Substitutions in an antibody Fv against a DUF3992 protein

The target is a DUF3992 domain-containing protein from Bacillales, possibly a single domain of it: MANLGCCSSSSSVNDSVCATVSIVDATTLIPIWENTTNFMINGTILVENNGLTNAWDAGIIINGVVAPVITAAPGESHSITVNNLTSIEVQGSGTGTVNTPVKVSFSLNYNF

Here is the starting antibody Fv, with each chain numbered sequentially: VH: QVQLQESGPGLVKPSQTLSLTCSFSGFSITEIYGADGWIRQPSGKGLEWLAYIFPRDYTYYNPSLKSRLTISKDTSKNQVSLKITSVTAADTAVYFCARDGNYGFRYWGQGTLVTVSS VL: DIQMTQSTSSLSASVGDRVTITCRASQRIDKTLAWYQQKPGKAVKLLIYYADKLESGVPSRFSGSGSGTDYTLTISSLQQEDFATYFCQQRLGLPPTFGQGTKLEIK

Co-folded model of the target and the binder:
Amino acid sequence: MANLGCCSSSSSVNDSVCATVSIVDATTLIPIWENTTNFMINGTILVENNGLTNAWDAGIIINGVVAPVITAAPGESHSITVNNLTSIEVQGSGTGTVNTPVKVSFSLNYNF
Amino acid sequence: QVQLQESGPGLVKPSQTLSLTCSFSGFSITEIYGADGWIRQPSGKGLEWLAYIFPRDYTYYNPSLKSRLTISKDTSKNQVSLKITSVTAADTAVYFCARDGNYGFRYWGQGTLVTVSS
Amino acid sequence: DIQMTQSTSSLSASVGDRVTITCRASQRIDKTLAWYQQKPGKAVKLLIYYADKLESGVPSRFSGSGSGTDYTLTISSLQQEDFATYFCQQRLGLPPTFGQGTKLEIK
């Protein structure tokens, strides 16, 4: 079940969304969001690594660029704001051995 | 339409510094999140990645060229530059700039030949 | 560093042939792989991303497949304009590395 209302906004030009995913390895790109419109979208992305002992690090891949822009170790949260956001994915890294719960929250600002 | 264009010296003498510039048109390099790279190809050989510059000016370099490389960007000129110090004949190649995003180098320049010769 | 190996450096083929080019990674890269086409004097073109996704504007006769360490590029019915050199590139992480290239020549 999605977290109802965790990122909700009443703003007509701003969407807030969150997703919870499980990191299981250091290679799989887990899709979070993709812009399928012609609108330019700016965004702020927050990653929360809710992992414990032996959890993976959580990296955020922006716009399909070859390396994560931010990486959160277990228990950490990090955020970034980017212009012209087209996609968000999560990728594990480090030496984890247990499934790692990660929450990704993001705010989208549409340019009309 | 997005275009990348390399500019370089053509001929460089051994031991000197090779300077290359990539000019972007059709978008600002800060407008869309992505990474910019340099790749070279000696005549008749494969592609060799040289350097990336990422947003927030993180840089990564090919270990085989060690500290001879410096990549930089000038956002006011919409340009990315590469310097290679202490060049030898082994640095003779076609040099490409390219933009990484959407799971690949989607935009490439046409390349500029640099010859290292006395 | 992840090594990318294209064991075949040159292939000869005729127009209309089905051609397969292979690429092997030294460790699992799990589809973080791209295929490029290079012709002399031309900008390199991205053909396939994420191992099996076709780049916009690339003819449907091109396809990619594979997983783990073993990947292939297939041209289902070779056309005259497809004679070129083809490179794979791993994209799991830094440094990105290319295969040595496979040159496709007219038989």

Every structure and binding effect that follows is computed, and nothing has been measured.

We begin with light-chain Thr32Arg, in CDR-L1, which is predicted to bind far better than the starting design. The starting Fv cannot be placed reliably on the target, so we have no threonine contacts to compare. The arginine lies against target Leu29 and forms a salt bridge with target Glu89. A long aliphatic stem ending in a positive charge suits that pairing of a hydrophobic residue and an acid, and it plausibly anchors the complex. This variant becomes the incumbent, the best design so far, on which we build.

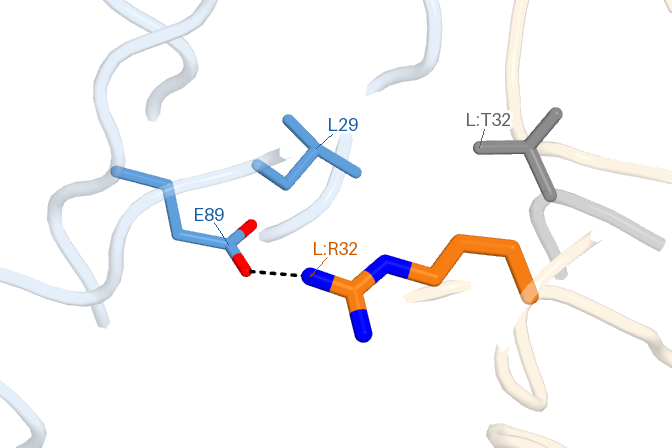
Light-chain Thr32Arg, with the old side chain in gray, the new one in orange, and target Leu29 and Glu89 in blue. Dashes in these pictures mark polar contacts in a single prediction; the text follows the consensus of the predictions, so the two can differ.

With heavy-chain Asp100Glu, in CDR-H3, the modelled interface deteriorates sharply. The aspartate rests on target Val65 and hydrogen-bonds to the backbone of target Val66, whereas the glutamate variant finds no dependable binding position. The charge is the same, so the likely difficulty is fitting an extra methylene so close to the target loop. We keep the aspartate.

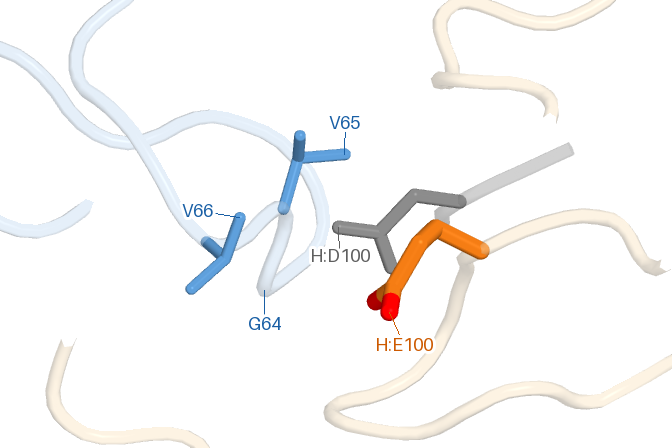
Heavy-chain Asp100Glu beside target Gly64, Val65 and Val66.

Next come heavy-chain Ile32Leu and Tyr33Gln together, in CDR-H1, and predicted binding is essentially unchanged. Glutamine keeps the hydrogen bond from its own backbone to target Asn63 but gives up the tyrosine's packing against target Ile62, Asn63 and Val82. Leucine reaches that valine, where isoleucine had no lasting contact. Elsewhere, heavy-chain Phe54 and Tyr60 settle against target Pro68 and heavy-chain Tyr58 against target Ile70, while heavy-chain Tyr103 loses its packing with target Glu89. These shifts may cancel out. Neither substitution is kept.

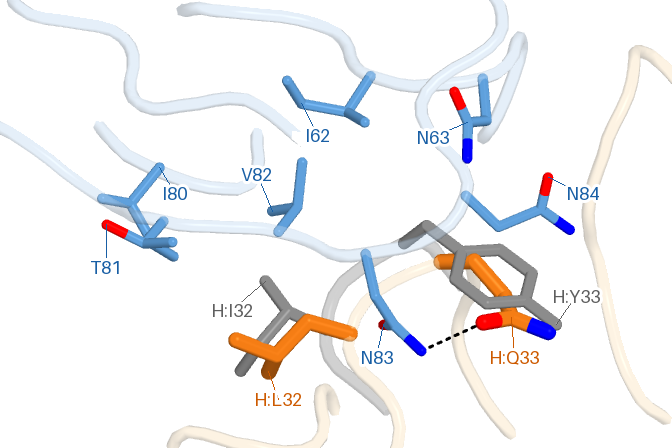
Heavy-chain Ile32Leu and Tyr33Gln, with target Ile62, Asn63 and Ile80 through Asn84.

Another pair, heavy-chain Gly101Thr and Arg106Lys in CDR-H3, scores about level with the incumbent. Threonine, like glycine, only grazes target Asn63 and Val65, and neither arginine nor lysine engages the target consistently. The contacts hardly change, and the incumbent stays.

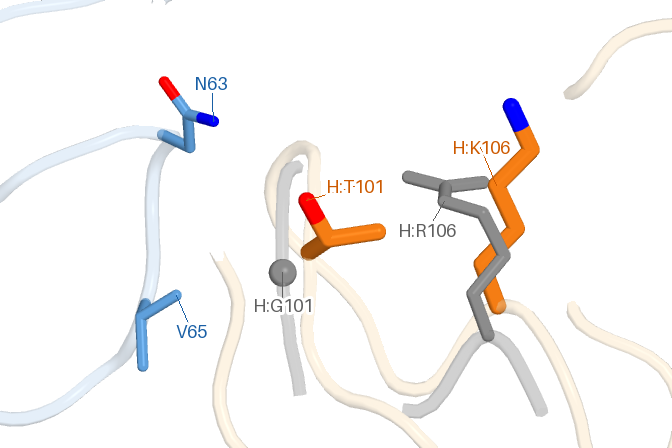
Heavy-chain Gly101Thr and Arg106Lys, shown with target Asn63 and Val65.

In CDR-H2, heavy-chain Tyr58Lys gives a predicted gain. The tyrosine merely brushes target Val69, while the lysine packs against it, perhaps because a flexible chain can settle where a rigid ring cannot. The backbone of heavy-chain Thr30 also gains a hydrogen bond to target Asn83, and heavy-chain Tyr60 comes to rest on target Pro68. This variant is the new incumbent.

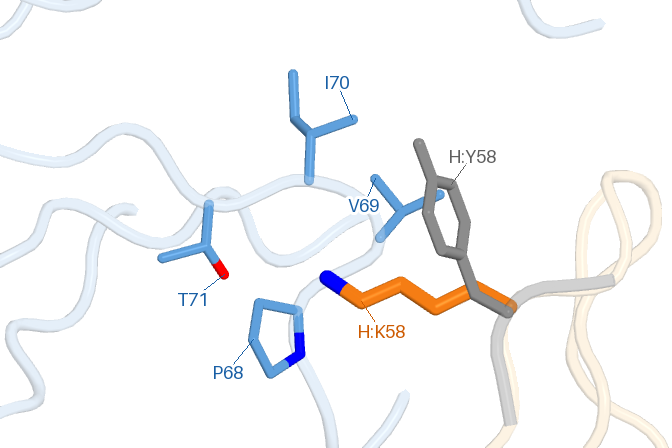
Heavy-chain Tyr58Lys alongside target Pro68, Val69, Ile70 and Thr71.

Heavy-chain Tyr60Phe, in the same loop, scores far below the incumbent. Tyrosine covers target Ala67 and Pro68 and hydrogen-bonds to the proline's backbone. Phenylalanine retains only the alanine contact, and light-chain Leu92 also comes away from target Leu29. Since the rings differ only by a hydroxyl, that group probably helps hold this part of the interface in register. The tyrosine stays.

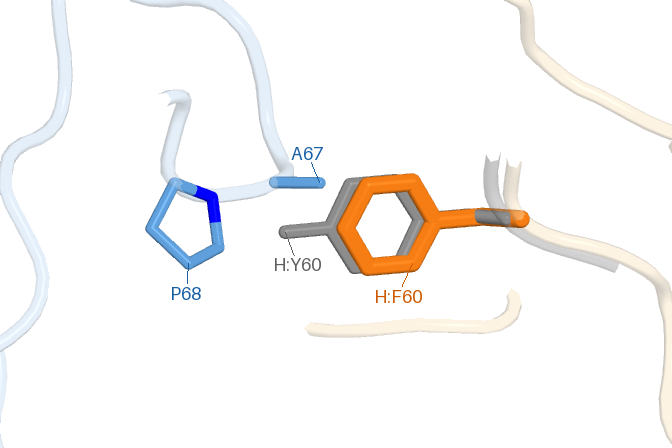
Heavy-chain Tyr60Phe with target Ala67 and Pro68.

Combining heavy-chain Gly101Ser with light-chain Arg91Pro brings a large predicted loss. In the incumbent, this CDR-L3 arginine hydrogen-bonds to the backbone of target Gly64 and leans on target Val66, while the heavy-chain glycine only skims the target. The variant has no trustworthy docked arrangement and is dropped. Proline is the natural suspect, as it cannot donate that bond and constrains the loop, but the pair does not let us assign blame.

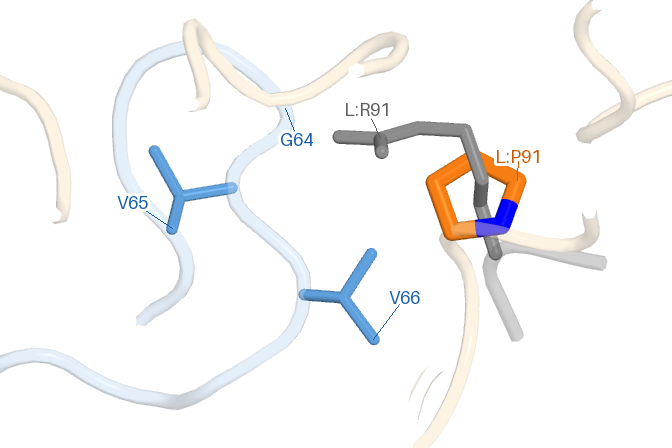
Light-chain Arg91Pro, overlaid on the incumbent's pose, with target Gly64, Val65 and Val66.

Light-chain Arg91His, made alone, is predicted to bind far worse. Histidine keeps the bond to target Gly64 and the contact with target Val66, and adds target Val65. Heavy-chain Tyr33 also reaches that Val65, and heavy-chain Tyr103 forms a backbone-to-backbone bond with target Gly64. However, heavy-chain Tyr52 and Tyr60 lose their packing on target Ala67 and Pro68 respectively, and light-chain Leu92 loses its backbone bond to target Gln91. The shorter side chain may preserve its local contacts at the expense of the wider fit, so arginine remains.

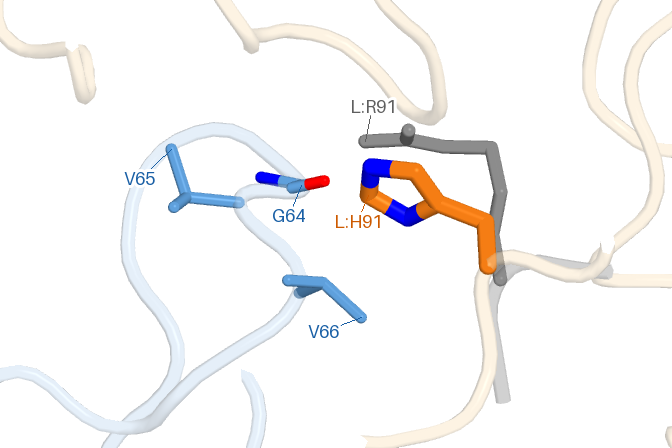
Light-chain Arg91His next to target Gly64, Val65 and Val66.

Back in CDR-H3, heavy-chain Tyr103Leu greatly reduces predicted binding. Tyrosine lies against target Gly64 and Glu89 and hydrogen-bonds to target Ser87 and Glu89. Leucine manages only the glycine contact, apparently lacking both the reach and the polar tip that this target strand calls for. We retain the tyrosine.

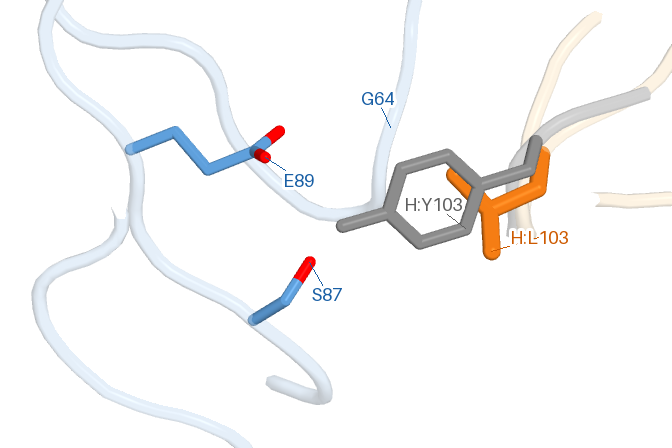
Heavy-chain Tyr103Leu with target Gly64, Ser87 and Glu89.

The light-chain Arg32Tyr variant scores below the incumbent. Tyrosine still meets target Leu29, but a neutral hydrogen bond replaces the salt bridge to target Glu89. Heavy-chain Thr30 also loses its bond to target Asn83, and heavy-chain Tyr52 its contact with target Val66. This suggests that the charge itself contributes, and the arginine is kept.

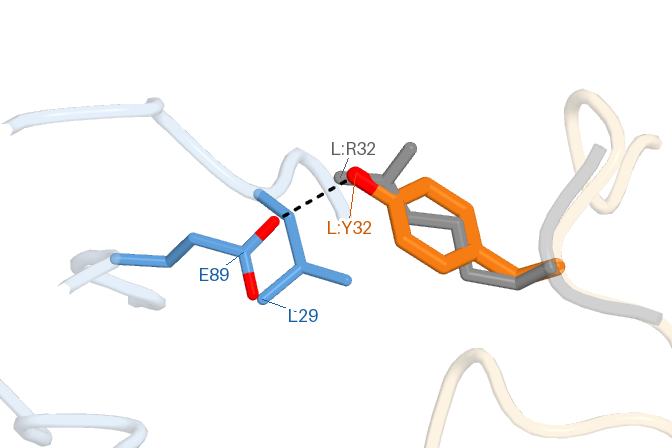
Light-chain Arg32Tyr beside target Leu29 and Glu89.

Heavy-chain Phe54Tyr, in CDR-H2, produces a predicted loss. Both rings sit on target Val65, Ala67 and Val69, and tyrosine even adds a hydrogen bond to the alanine's backbone, although the bond from heavy-chain Thr30 to target Asn83 disappears. Burying a hydroxyl in this nonpolar patch may cost more than the new bond repays. Phenylalanine stays.

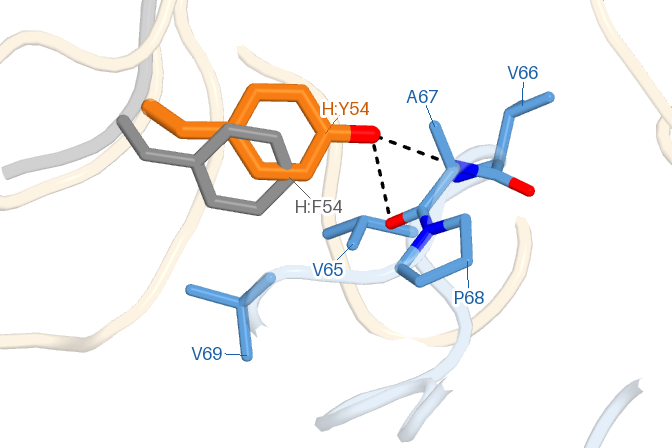
Heavy-chain Phe54Tyr with target Val65 through Val69.

When we make heavy-chain Tyr60His, the modelled interface deteriorates severely. Histidine scarcely reaches target Ala67 and has neither the packing nor the hydrogen bond at target Pro68. Light-chain Arg91 and Leu92 also slip off target Val66 and Leu29 respectively. Taken with the phenylalanine result, this points to a need for both length and a hydrogen-bond donor, which the retained tyrosine supplies.

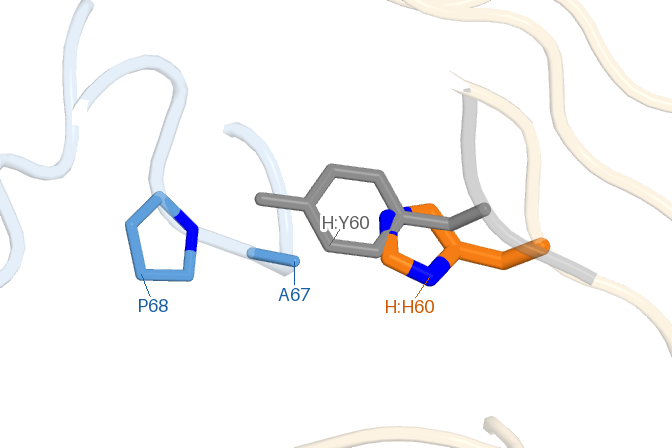
Heavy-chain Tyr60His near target Ala67 and Pro68.

With heavy-chain Gly101Gln, predicted binding is reduced. Either residue makes only glancing contact with target Asn63 and Val65, so the contacts do not explain the difference. We keep the glycine.

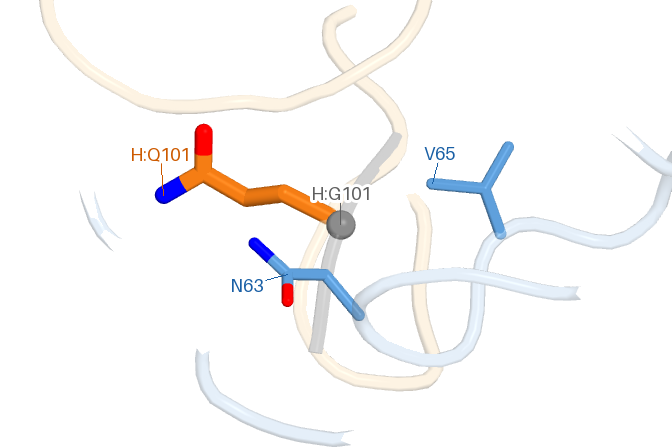
Heavy-chain Gly101Gln with target Asn63 and Val65.

Light-chain Leu92Phe, in CDR-L3, is predicted to bind worse. The ring keeps leucine's contact with target Leu29 and extends to target Thr27, but the hydrogen bond from its backbone to target Gln91 is gone, and light-chain Pro96 lifts off target Val66. The added bulk probably displaces the loop, and the incumbent stands.

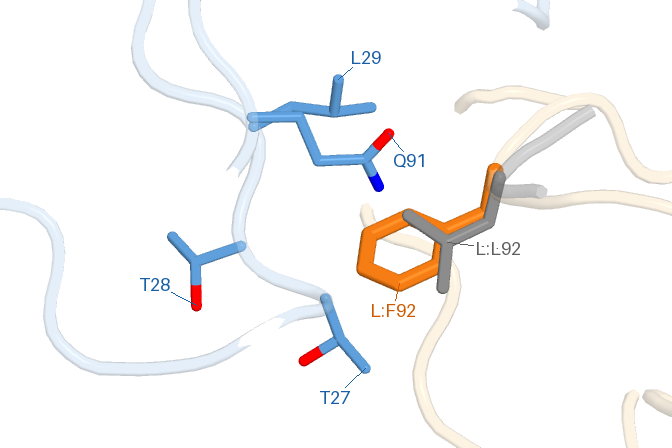
Light-chain Leu92Phe among target Thr27, Thr28, Leu29 and Gln91.

Now we pair heavy-chain Ile32Asp, in CDR-H1, with heavy-chain Arg56Asn, in CDR-H2, and the modelled interface improves. Asparagine preserves the arginine's packing against target Ile80 and adds a hydrogen bond to the backbone of target Val69. Aspartate only grazes target Asn84, where isoleucine packed, and heavy-chain Thr30 loses its bond to target Asn83. The short amide's new bond is a plausible source of the gain, but neither substitution is tested alone. Both enter the incumbent.

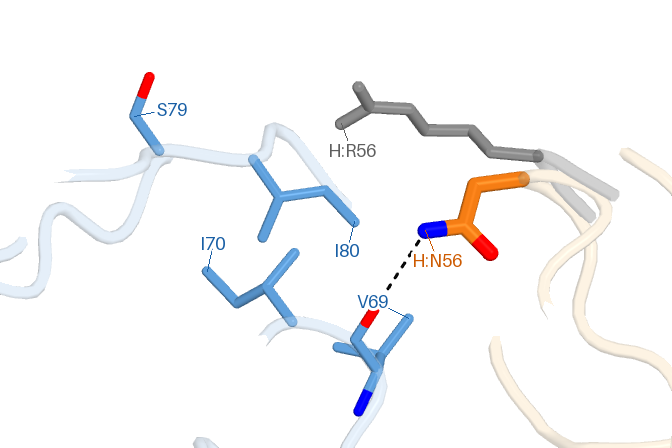
Heavy-chain Arg56Asn with target Val69, Ile70, Ser79 and Ile80.

For light-chain Pro96Arg, in CDR-L3, we see a large predicted loss. Proline nestles against target Val66, and with arginine the Fv can no longer be positioned with any certainty. A long, charged side chain is presumably a poor match for this close hydrophobic contact, and the loop may also depend on proline's rigidity. Proline remains.

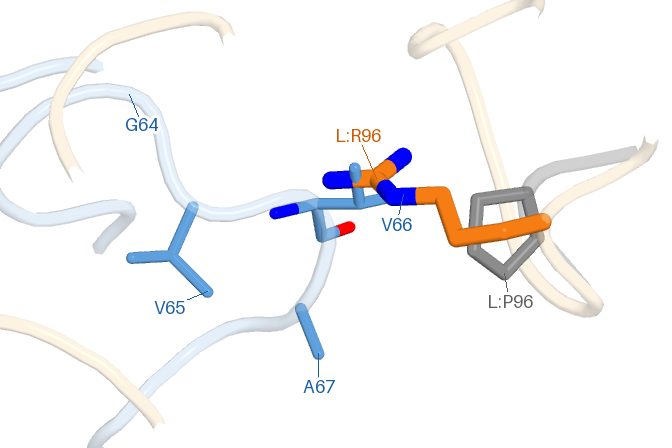
Light-chain Arg96 from Pro96Arg, overlaid on the incumbent's pose, with target Gly64 through Ala67.

Light-chain Arg91Tyr scores far below the incumbent. Tyrosine still touches target Val66 but loses the bond to the backbone of target Gly64. Heavy-chain Tyr33 gains packing with target Asn63, while heavy-chain Tyr52 parts from target Ala67. Since histidine keeps the glycine bond and also fares badly, the advantage of arginine probably involves its length, flexibility or charge. It stays.

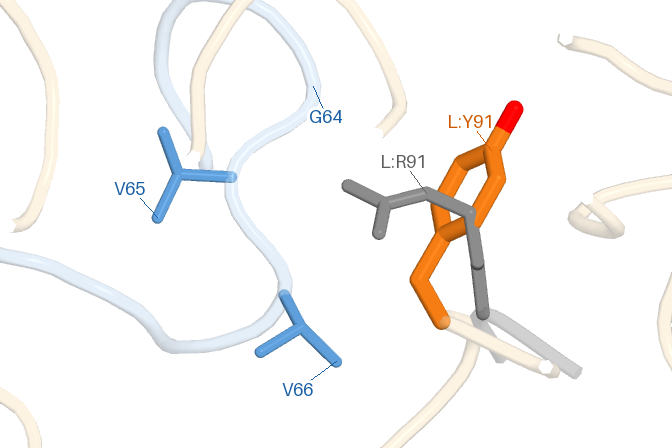
Light-chain Arg91Tyr beside target Gly64, Val65 and Val66.

The best design overall carries light-chain Thr32Arg with heavy-chain Ile32Asp, Arg56Asn and Tyr58Lys. It is predicted to bind far better than the start, through a confidently modelled interface.

Its sequence is: VH: QVQLQESGPGLVKPSQTLSLTCSFSGFSITEDYGADGWIRQPSGKGLEWLAYIFPNDKTYYNPSLKSRLTISKDTSKNQVSLKITSVTAADTAVYFCARDGNYGFRYWGQGTLVTVSS VL: DIQMTQSTSSLSASVGDRVTITCRASQRIDKRLAWYQQKPGKAVKLLIYYADKLESGVPSRFSGSGSGTDYTLTISSLQQEDFATYFCQQRLGLPPTFGQGTKLEIK

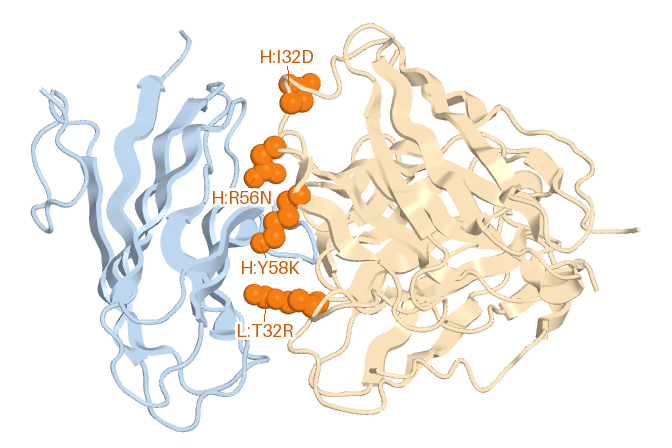
The whole final complex, with the target in pale blue, the Fv in pale orange and the side chains that differ from the start as orange spheres.

So what does this target want from a binder? The predictions favor a close fit around its loop from Asn63 to Pro68 and the adjoining Val69. Heavy-chain Tyr33, Tyr52 and Phe54 cover the nonpolar side chains there with aromatic rings, helped by compact residues at heavy-chain Asp100 and light-chain Pro96. Light-chain Arg91 and heavy-chain Tyr60 and Asn56 supply hydrogen bonds to the exposed target backbone, and in the final model heavy-chain Lys58 bonds to target Thr71.

Around target Leu29, Ser87, Glu89 and Gln91, the predictions favor a long cation at light-chain 32, a hydroxyl-bearing ring at heavy-chain 103 and leucine over a bulkier ring at light-chain 92. They argue against lengthening heavy-chain Asp100, adding a hydroxyl to heavy-chain Phe54, placing glutamine at heavy-chain 101 or arginine at light-chain 96, and replacing heavy-chain Tyr60, heavy-chain Tyr103 or light-chain Arg91, even with residues that preserve some of their contacts.